Q: The target is RcdA, the regulator of CtrA degradation, from Sphingomonadaceae.

Target sequence: MAEGAKELKLTTRLIDALYTEAMLLADEARAYFDERGAQDRETLAPAMQVAFSCEALKATTRLMQVLAWLLNRRATEVGELTADAPSGTLGEAPESDADLVATLPPVAREMIEATIDLYERARRIDRGIGPQVPPDSPAHGLFHRLERSFRAGEPQQP

Starting binder: DDDDEELELAERLLEQSKKSQKVLPELVKRFKKIEDDDDDDEDEIEEIINKLPSLQKALFDMYDEVRKLLKK

Predicted structure:
């Protein structure tokens, strides 16, 4: 039980860190897209304005899905004793074409790429594949009990 | 309660984000159809160009509610 409590505490730290990053990135994205981003978009041909707006919407969607997931996890962690659904709510990310994103205005590209990275990091935590808590010993991979997809039936490790 | 408000806001935020994910492919399909048909419908192009930012704004408006809740 002490190892499980230690893993839960470190996961809470990861969630809090993601929360801070998501909030900061959302603030930056809103500031950019409300003003500078609109100017950048207006300099583009109509087809590229559509592409810009599509990728901007995807990036914003990623941010909001991560925030919703974080709020849900924070609330369910408090009520974890009652009924926590292990099937996380963080599904497939909106997909982006990396070659298309590379052609967008630099700040928009940076924001979009940051939201992709943030979403992938949240997905790894949601699936139990996220950053491994370094155990005091490498042999203590037991902290990933929920990640035991094999369901060996025996919780034991080698 | 703040926990109840957080859960309600999380659900609303997720619903709005799913709406944008559902609407986005439809708008892209409409735009590509305009390009393929050589039908220069300026009104429809303008609608698509304006709809995408309005969906994004709706998401940021929801984010503002998250910020207010967390600052309380």
């Amino acid at each position: 039980m002490a190892e499980g409590a230690k893993e839960l505490k470190l996961t809470t730290r990861l969630i809090d860190a993601l929360y801070t990053e998501a909030m900061l990135l959302a603030d930056e994205a809103r500031a950019y897209f409300d003003e500078r981003g609109a100017q950048d978009r207006e300099t583009l041909a109509p087809a590229m304005q559509v592409a810009f707006s599509c990728e901007a919407l995807k990036a914003t969607t990623r941010l909001m899905q991560v925030l919703a997931w974080l709020l849900n996890r924070r609330a369910t962690e408090v009520g974890e004793l009652t009924a926590d659904a292990p099937s996380g709510t963080l599904g497939e990310a909106p997909e982006s074409d990396a070659d298309l994103v590379a052609t967008l205005p630099p700040v928009a590209r940076e924001m979009i790429e940051a939201t992709i990275d943030l979403y992938e990091r949240a997905r790894r935590i949601d699936r139990g594949i996220g950053p491994q808590v370094p155990p005091d010993s490498p042999a203590h991979g037991l902290f990933h009990r929920l990640e035991r997809s094999f369901r060996a039936g025996e919780p034991q490790q080698p | 309660d703040d926990d109840d408000e957080e859960l309600e806001l999380a659900e609303r935020l997720l619903e709005q984000s799913k709406k944008s994910q559902k609407v986005l492919p439809e708008l892209v399909k409409r735009f590509k159809k305009i390009e393929d048909d050589d039908d220069d419908d300026e009104d429809e192009i303008e609608e698509i160009i304006n709809k995408l930012p309005s969906l994004q704004k709706a998401l940021f408006d929801m984010y503002d509610e998250v910020r207010k809740l967390l600052k309380k």

A: The structures and binding changes discussed here are a computer model's predictions, not experimental observations.

Q: What does p.Tyr63Phe do to the binder?

A: The mutant ranks worse, so the starting design remains the reference. Tyr63, in the binder's second helix, hydrogen-bonds to the target's Asp27 and Met23 backbone and also lies against Ala26, Arg30, Met64 and Leu67. Phenylalanine keeps only Ala26 and Leu67. The likely cost is losing both polar anchors and much of the packing together.

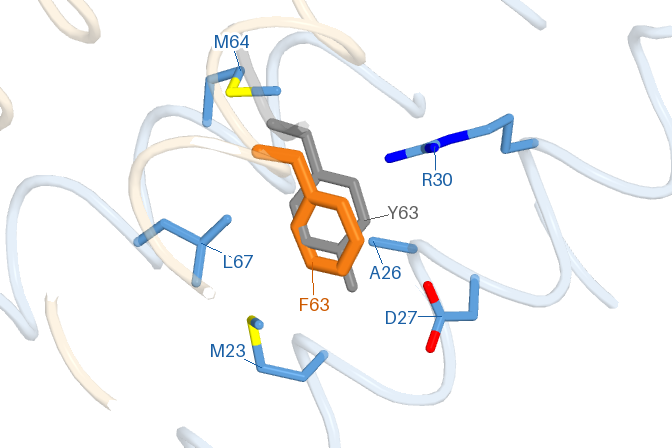
p.Tyr63Phe beside target Met23, Asp27 and Leu67, with the old side chain gray, the new one orange and target residues blue. Only one of the repeated predictions is pictured each time, with dashes for its possible hydrogen bonds; the discussion ignores those that don't recur across predictions.

Q: What about p.Val28Asn, p.Leu55Met and p.Tyr63His together?

A: The predicted effect is strongly negative, and they are dropped. In the reference, Val28 grazes target Cys54, Leu55 rests on target Leu57, and Tyr63 fills the site just described. The mutant cannot be placed reliably on the target, so there are no new contacts to compare and no way to assign blame.

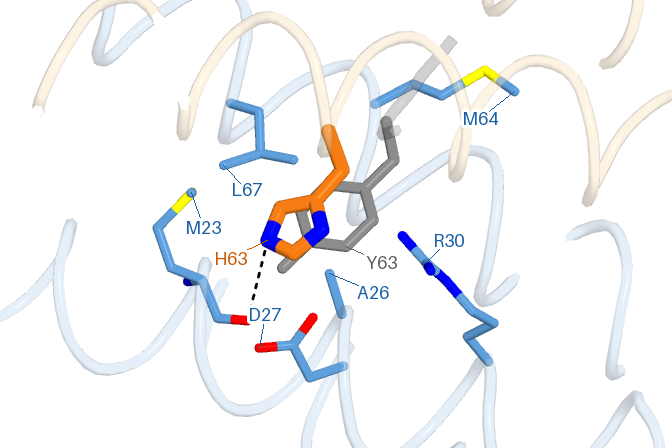
p.Tyr63His with target Met23, Asp27, Arg30 and Met64.

Q: And p.Leu59Ala, p.Tyr63Ile and p.Lys68Ile?

A: This mutant is superior by the score and becomes the reference. Ile63 gives up tyrosine's hydrogen bonds but, unlike phenylalanine, holds on to target Met23 and Met64 as well as Ala26 and Leu67. Ala59 keeps target Met64 while releasing Thr60 and Thr61, and position 68 makes no lasting contact either way. Binder Leu9, Leu14 and Gln16 gain contacts. Smaller side chains may let the helices settle more closely, though no mutation can be credited alone.

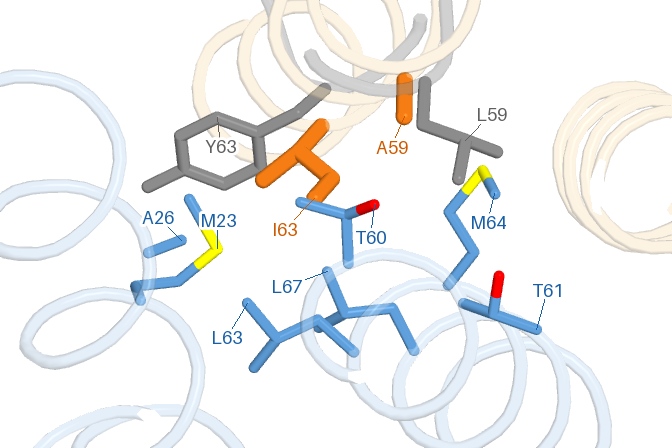
p.Tyr63Ile and p.Leu59Ala among target Met23, Thr60, Met64 and Leu67.

Q: How do p.Leu52Thr, p.Gln56Ala and p.Lys57Phe fare?

A: They rank about level with the reference, which stays. Thr52 keeps target Ser53 but loses Leu57, and Ala56 gives up glutamine's hydrogen bond to the backbone of target Ala56. Meanwhile, Phe57 replaces a positive charge near target Arg30 with a ring that meets Arg30, Phe33 and Asp34. Gains and losses may cancel.

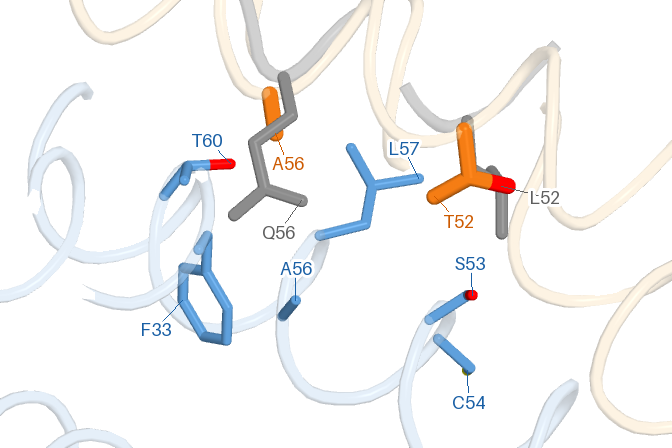
p.Gln56Ala and p.Leu52Thr near target Ser53, Ala56, Leu57 and Thr60.

Q: Does p.Glu6Gln, in the first helix, matter?

A: Its predicted effect is neutral, and it is not kept. Both side chains lie against target Leu71, a contact that does not seem to need the charge.

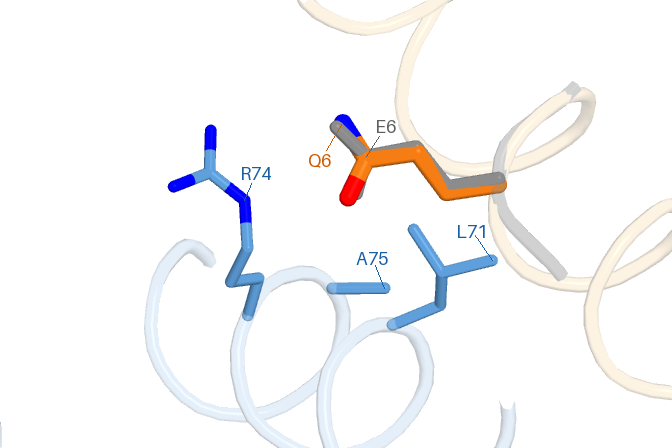
p.Glu6Gln beside target Leu71, Arg74 and Ala75.

Q: What happens with p.Ser17Ala?

A: The ranking hardly moves, so serine stays. Alanine touches target Met64 just as serine does, suggesting that the hydroxyl adds little.

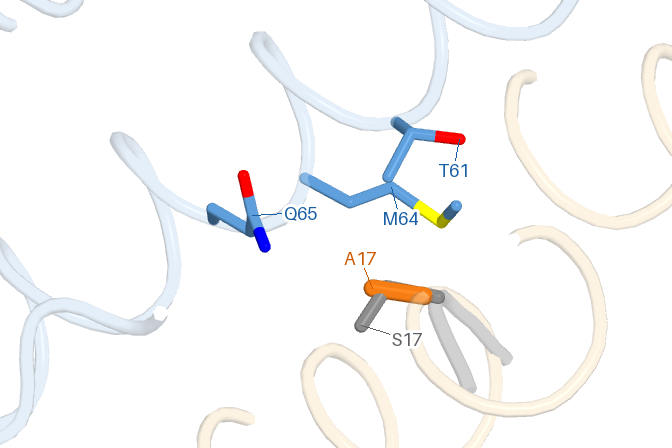
p.Ser17Ala facing target Thr61, Met64 and Gln65.

Q: And p.Leu24Glu, further along that helix?

A: It ranks better and is carried forward. Leucine contacts target Cys54, Leu57, Lys58 and Pro94, whereas glutamate keeps only the first two. An acid might suit the neighborhood of Lys58, but no salt bridge appears, and the contacts do not clearly explain the gain.

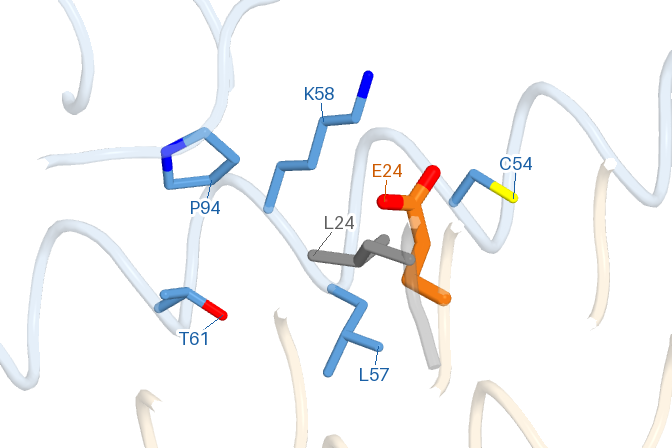
p.Leu24Glu with target Cys54, Leu57, Lys58 and Pro94.

Q: What comes of p.Ala10Met, p.Asp64Trp and p.Val66Ile?

A: The mutant is inferior by the score and is set aside. Met10 adds target Asn72 to Ala68 and Leu71, and Ile66 adds target Tyr19 and Leu67 to Leu71. Trp64 finds no stable partner, where aspartate brushed target Arg30. Nearby, binder Glu6 loses target Leu71 and a salt bridge to Arg74, and binder Leu7 loses Asn72. The added bulk may crowd this end of the interface.

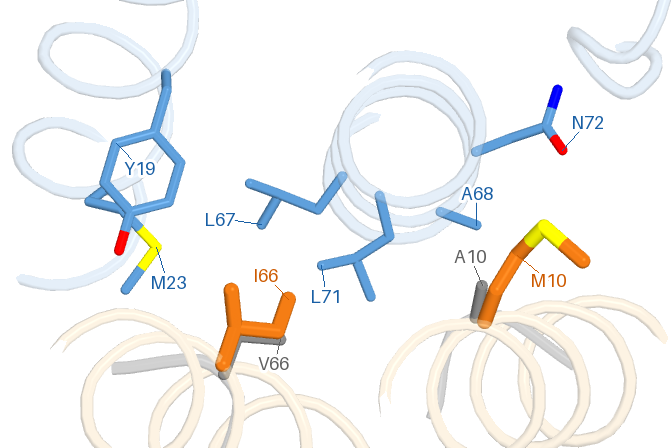
p.Ala10Met and p.Val66Ile around target Tyr19, Ala68, Leu71 and Asn72.

Q: How about p.Leu7Ile, p.Asp36Ala and p.Leu70Met?

A: By the score they tie with the reference, which is unchanged. Ile7 retains target Ala75 but not Asn72, and Met70 retains target Tyr19 and Arg74 but not Leu71. Position 36 stays out of the interface. These peripheral sites seem to tolerate similar hydrophobic side chains.

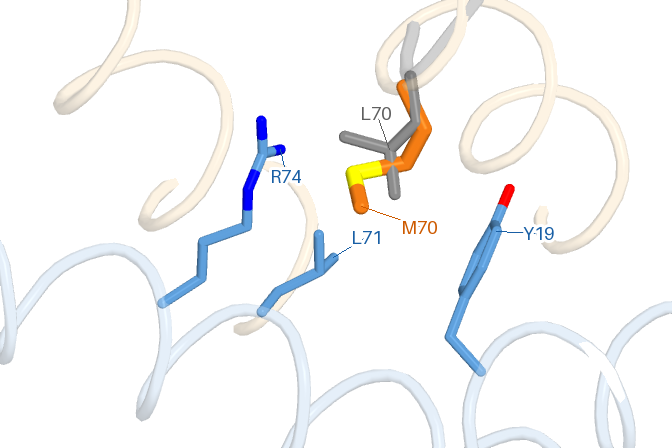
p.Leu70Met beside target Tyr19, Leu71 and Arg74.

Q: What does p.Asp3Ala do?

A: It has essentially no predicted effect and is not adopted. Either residue touches target Ala75, which offers an acid no charged partner.

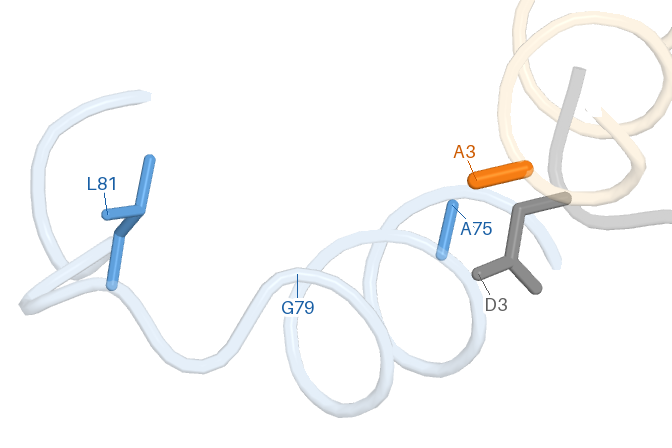
p.Asp3Ala near target Ala75, Gly79 and Leu81.

Q: And p.Glu24Asn, p.Phe31Ser and p.Arg67Glu?

A: Together they rank worse, and the reference stands. Asn24 trades target Cys54 and Leu57 for Lys58. Ser31 only skims target Ala47, where the phenyl ring covered Pro46, Ala47 and Val50. Glu67 keeps target Met23 but loses the salt bridge to Asp27, which shares its new charge. Any of these losses could contribute.

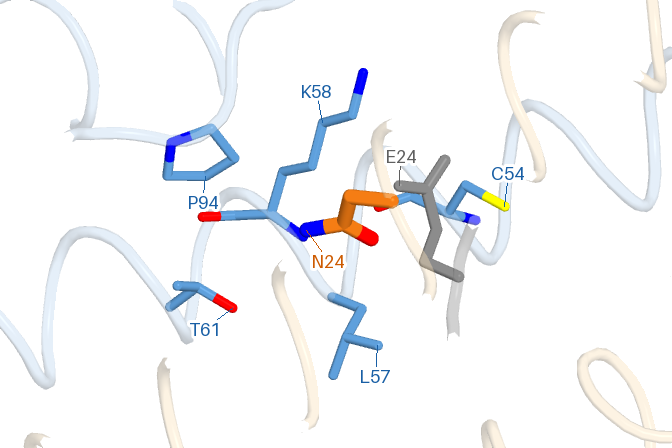
p.Glu24Asn with target Cys54, Leu57 and Lys58.

Q: What is the result of p.Ile49Ala, p.Leu55Val and p.Phe60Tyr?

A: The mutant is far inferior by the score and is discarded. The binder shifts on the target: Ala49 loses target Gln49, and Val55 meets Met64 instead of Leu57. Phe60 sat among target Ala26, Ala29, Arg30 and Thr60, but Tyr60 holds no consistent contact. That largely nonpolar pocket may have no room for a hydroxyl, although the two truncations could also unseat the helix.

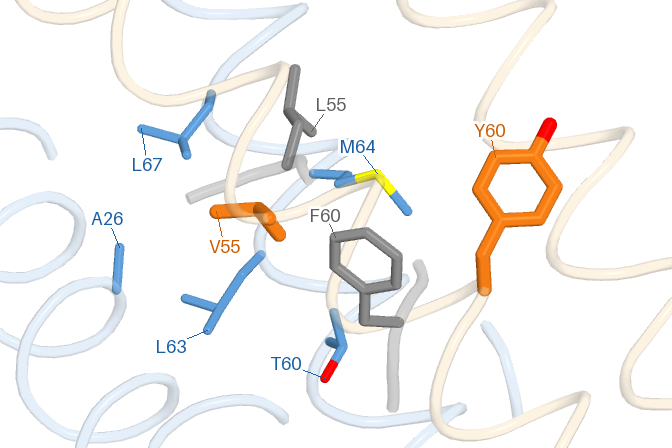
p.Phe60Tyr and p.Leu55Val near target Ala26, Thr60 and Met64, with the old binder superimposed on the new pose.

Q: What about p.Leu7Tyr?

A: It ranks much the same, so leucine stays. Tyrosine keeps target Asn72 and lets go of Ala75. There is probably room for a ring at this edge, but little for it to gain.

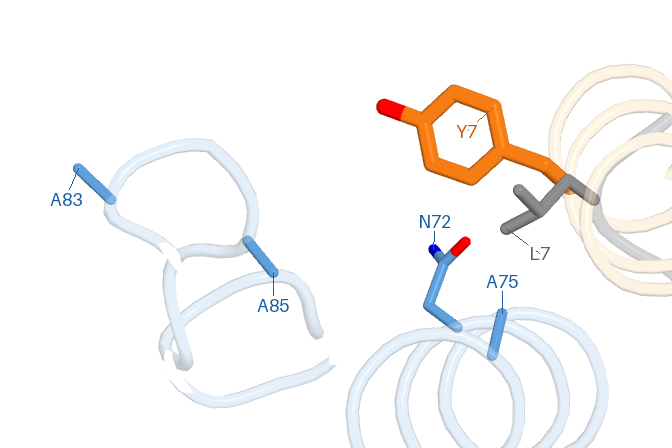
p.Leu7Tyr beside target Asn72 and Ala75.

Q: And p.Asp3Ala with p.Leu7Glu and p.Lys72Arg?

A: The predicted effect is negligible, and none is retained. Ala3 and Glu7 both still touch target Ala75, though position 7 loses Asn72. Binder residue 72 stays clear of the target in both forms. Position 7 apparently accepts even a charge.

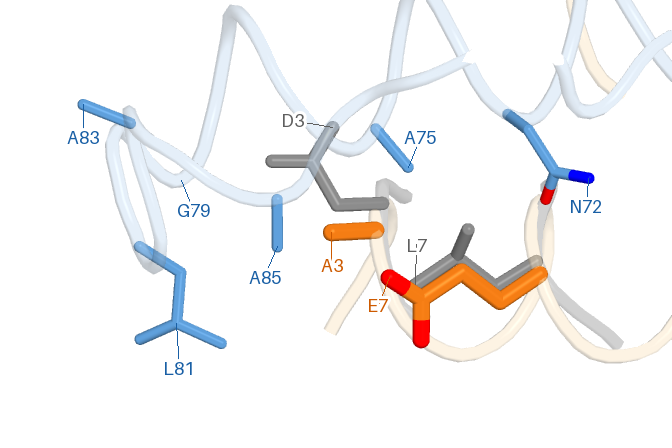
p.Leu7Glu and p.Asp3Ala near target Asn72 and Ala75.

Q: How does p.Pro53Ile, in the second helix, fare?

A: The predicted effect is positive, making this the new reference. Proline only brushes target Arg41 and Ser53, and isoleucine only Arg41, so direct contact explains little. Binder Ile49 gains target Arg41, while binder Gln56 loses a hydrogen bond to target Thr60. Proline cannot donate a backbone hydrogen bond, so replacing it may make the helix more regular.

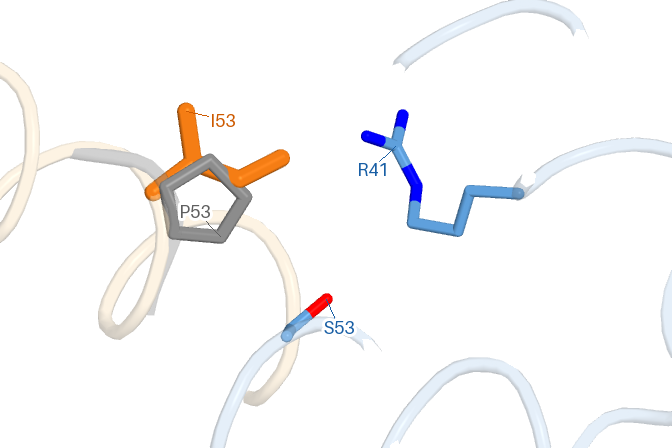
p.Pro53Ile with target Arg41 and Ser53.

Q: What do p.Glu6Met, p.Ser17Ala and p.Glu47Asp do?

A: They are neither superior nor inferior by the score, and the reference holds. Met6 exchanges the salt bridge to target Arg74 for packing along Leu71, Arg74 and Ala75. Ala17 loses the hydrogen bond that serine now makes to target Gln65, and position 47 remains outside the interface. Neither polar link looks essential.

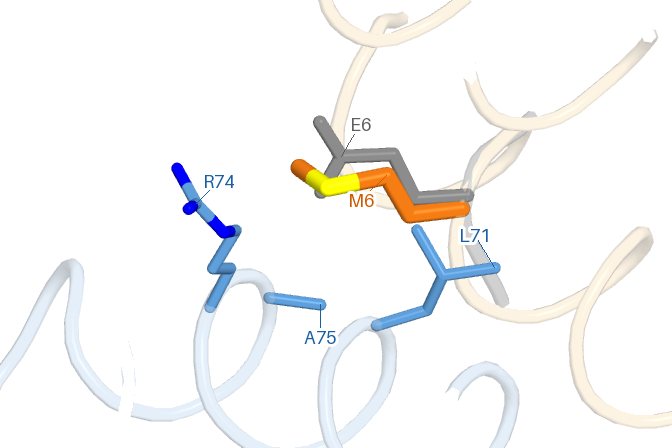
p.Glu6Met beside target Leu71, Arg74 and Ala75.

Q: And p.Gln21Arg?

A: It ranks on a par with the reference and is not kept. Like glutamine, arginine lies against target Thr61 and Pro94 and hydrogen-bonds to the Glu92 backbone. It adds a bond to target Gln65, but binder Ser17 loses its own, so this looks like an even exchange.

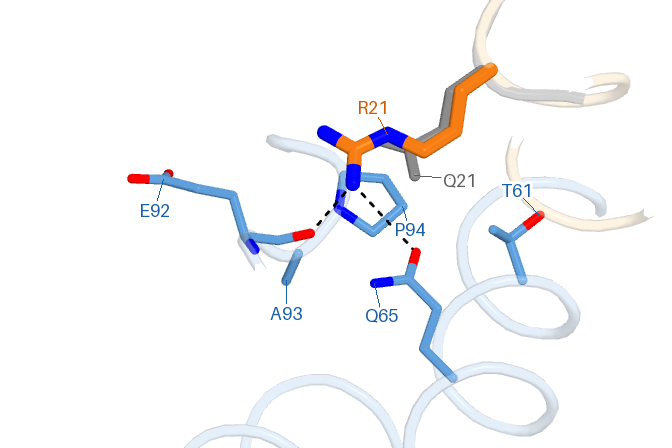
p.Gln21Arg among target Thr61, Gln65, Glu92 and Pro94.

Q: Which design comes out best overall?

A: The one carrying p.Leu24Glu, p.Pro53Ile, p.Leu59Ala, p.Tyr63Ile and p.Lys68Ile. It ranks far better than the start, and its interface is predicted with confidence.

Final binder: DDDDEELELAERLLEQSKKSQKVEPELVKRFKKIEDDDDDDEDEIEEIINKLISLQKAAFDMIDEVRILLKK

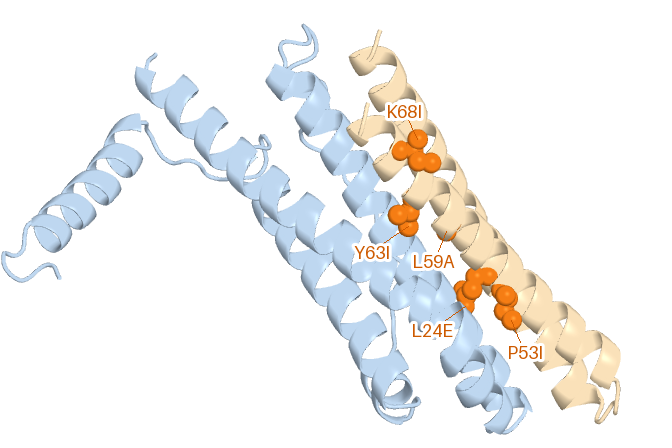
The final complex, with the target pale blue, the binder pale orange and side chains that differ from the start as orange spheres.

Q: So what does this target want from a binder?

A: The predictions favor two helices covering a mostly nonpolar strip. From the first, Ala10, Leu13 and Leu14 meet the target's Met64 to Leu71 stretch, Glu24 lies by Cys54 and Leu57, and Phe31 covers Ala47 and Val50. From the second, Ile49 and Leu55 contact target Val50 and Leu57, Phe60 sits by Ala29, Arg30 and Thr60, and a small Ala59 with an aliphatic Ile63 fits around Met64. Binder Arg67 and Asp61 pair with target Asp27 and Arg30.

They also favor glutamate over leucine at binder position 24 and isoleucine over proline at 53, while positions 3, 6, 7, 17 and 21 tolerate the alternatives tried. They argue against phenylalanine in place of Tyr63. More tentatively, since these mutations come only in groups, they argue against histidine at 63, tyrosine at 60, added bulk at 10 and 66, smaller residues at 31, 49 and 55, and an acid at 67.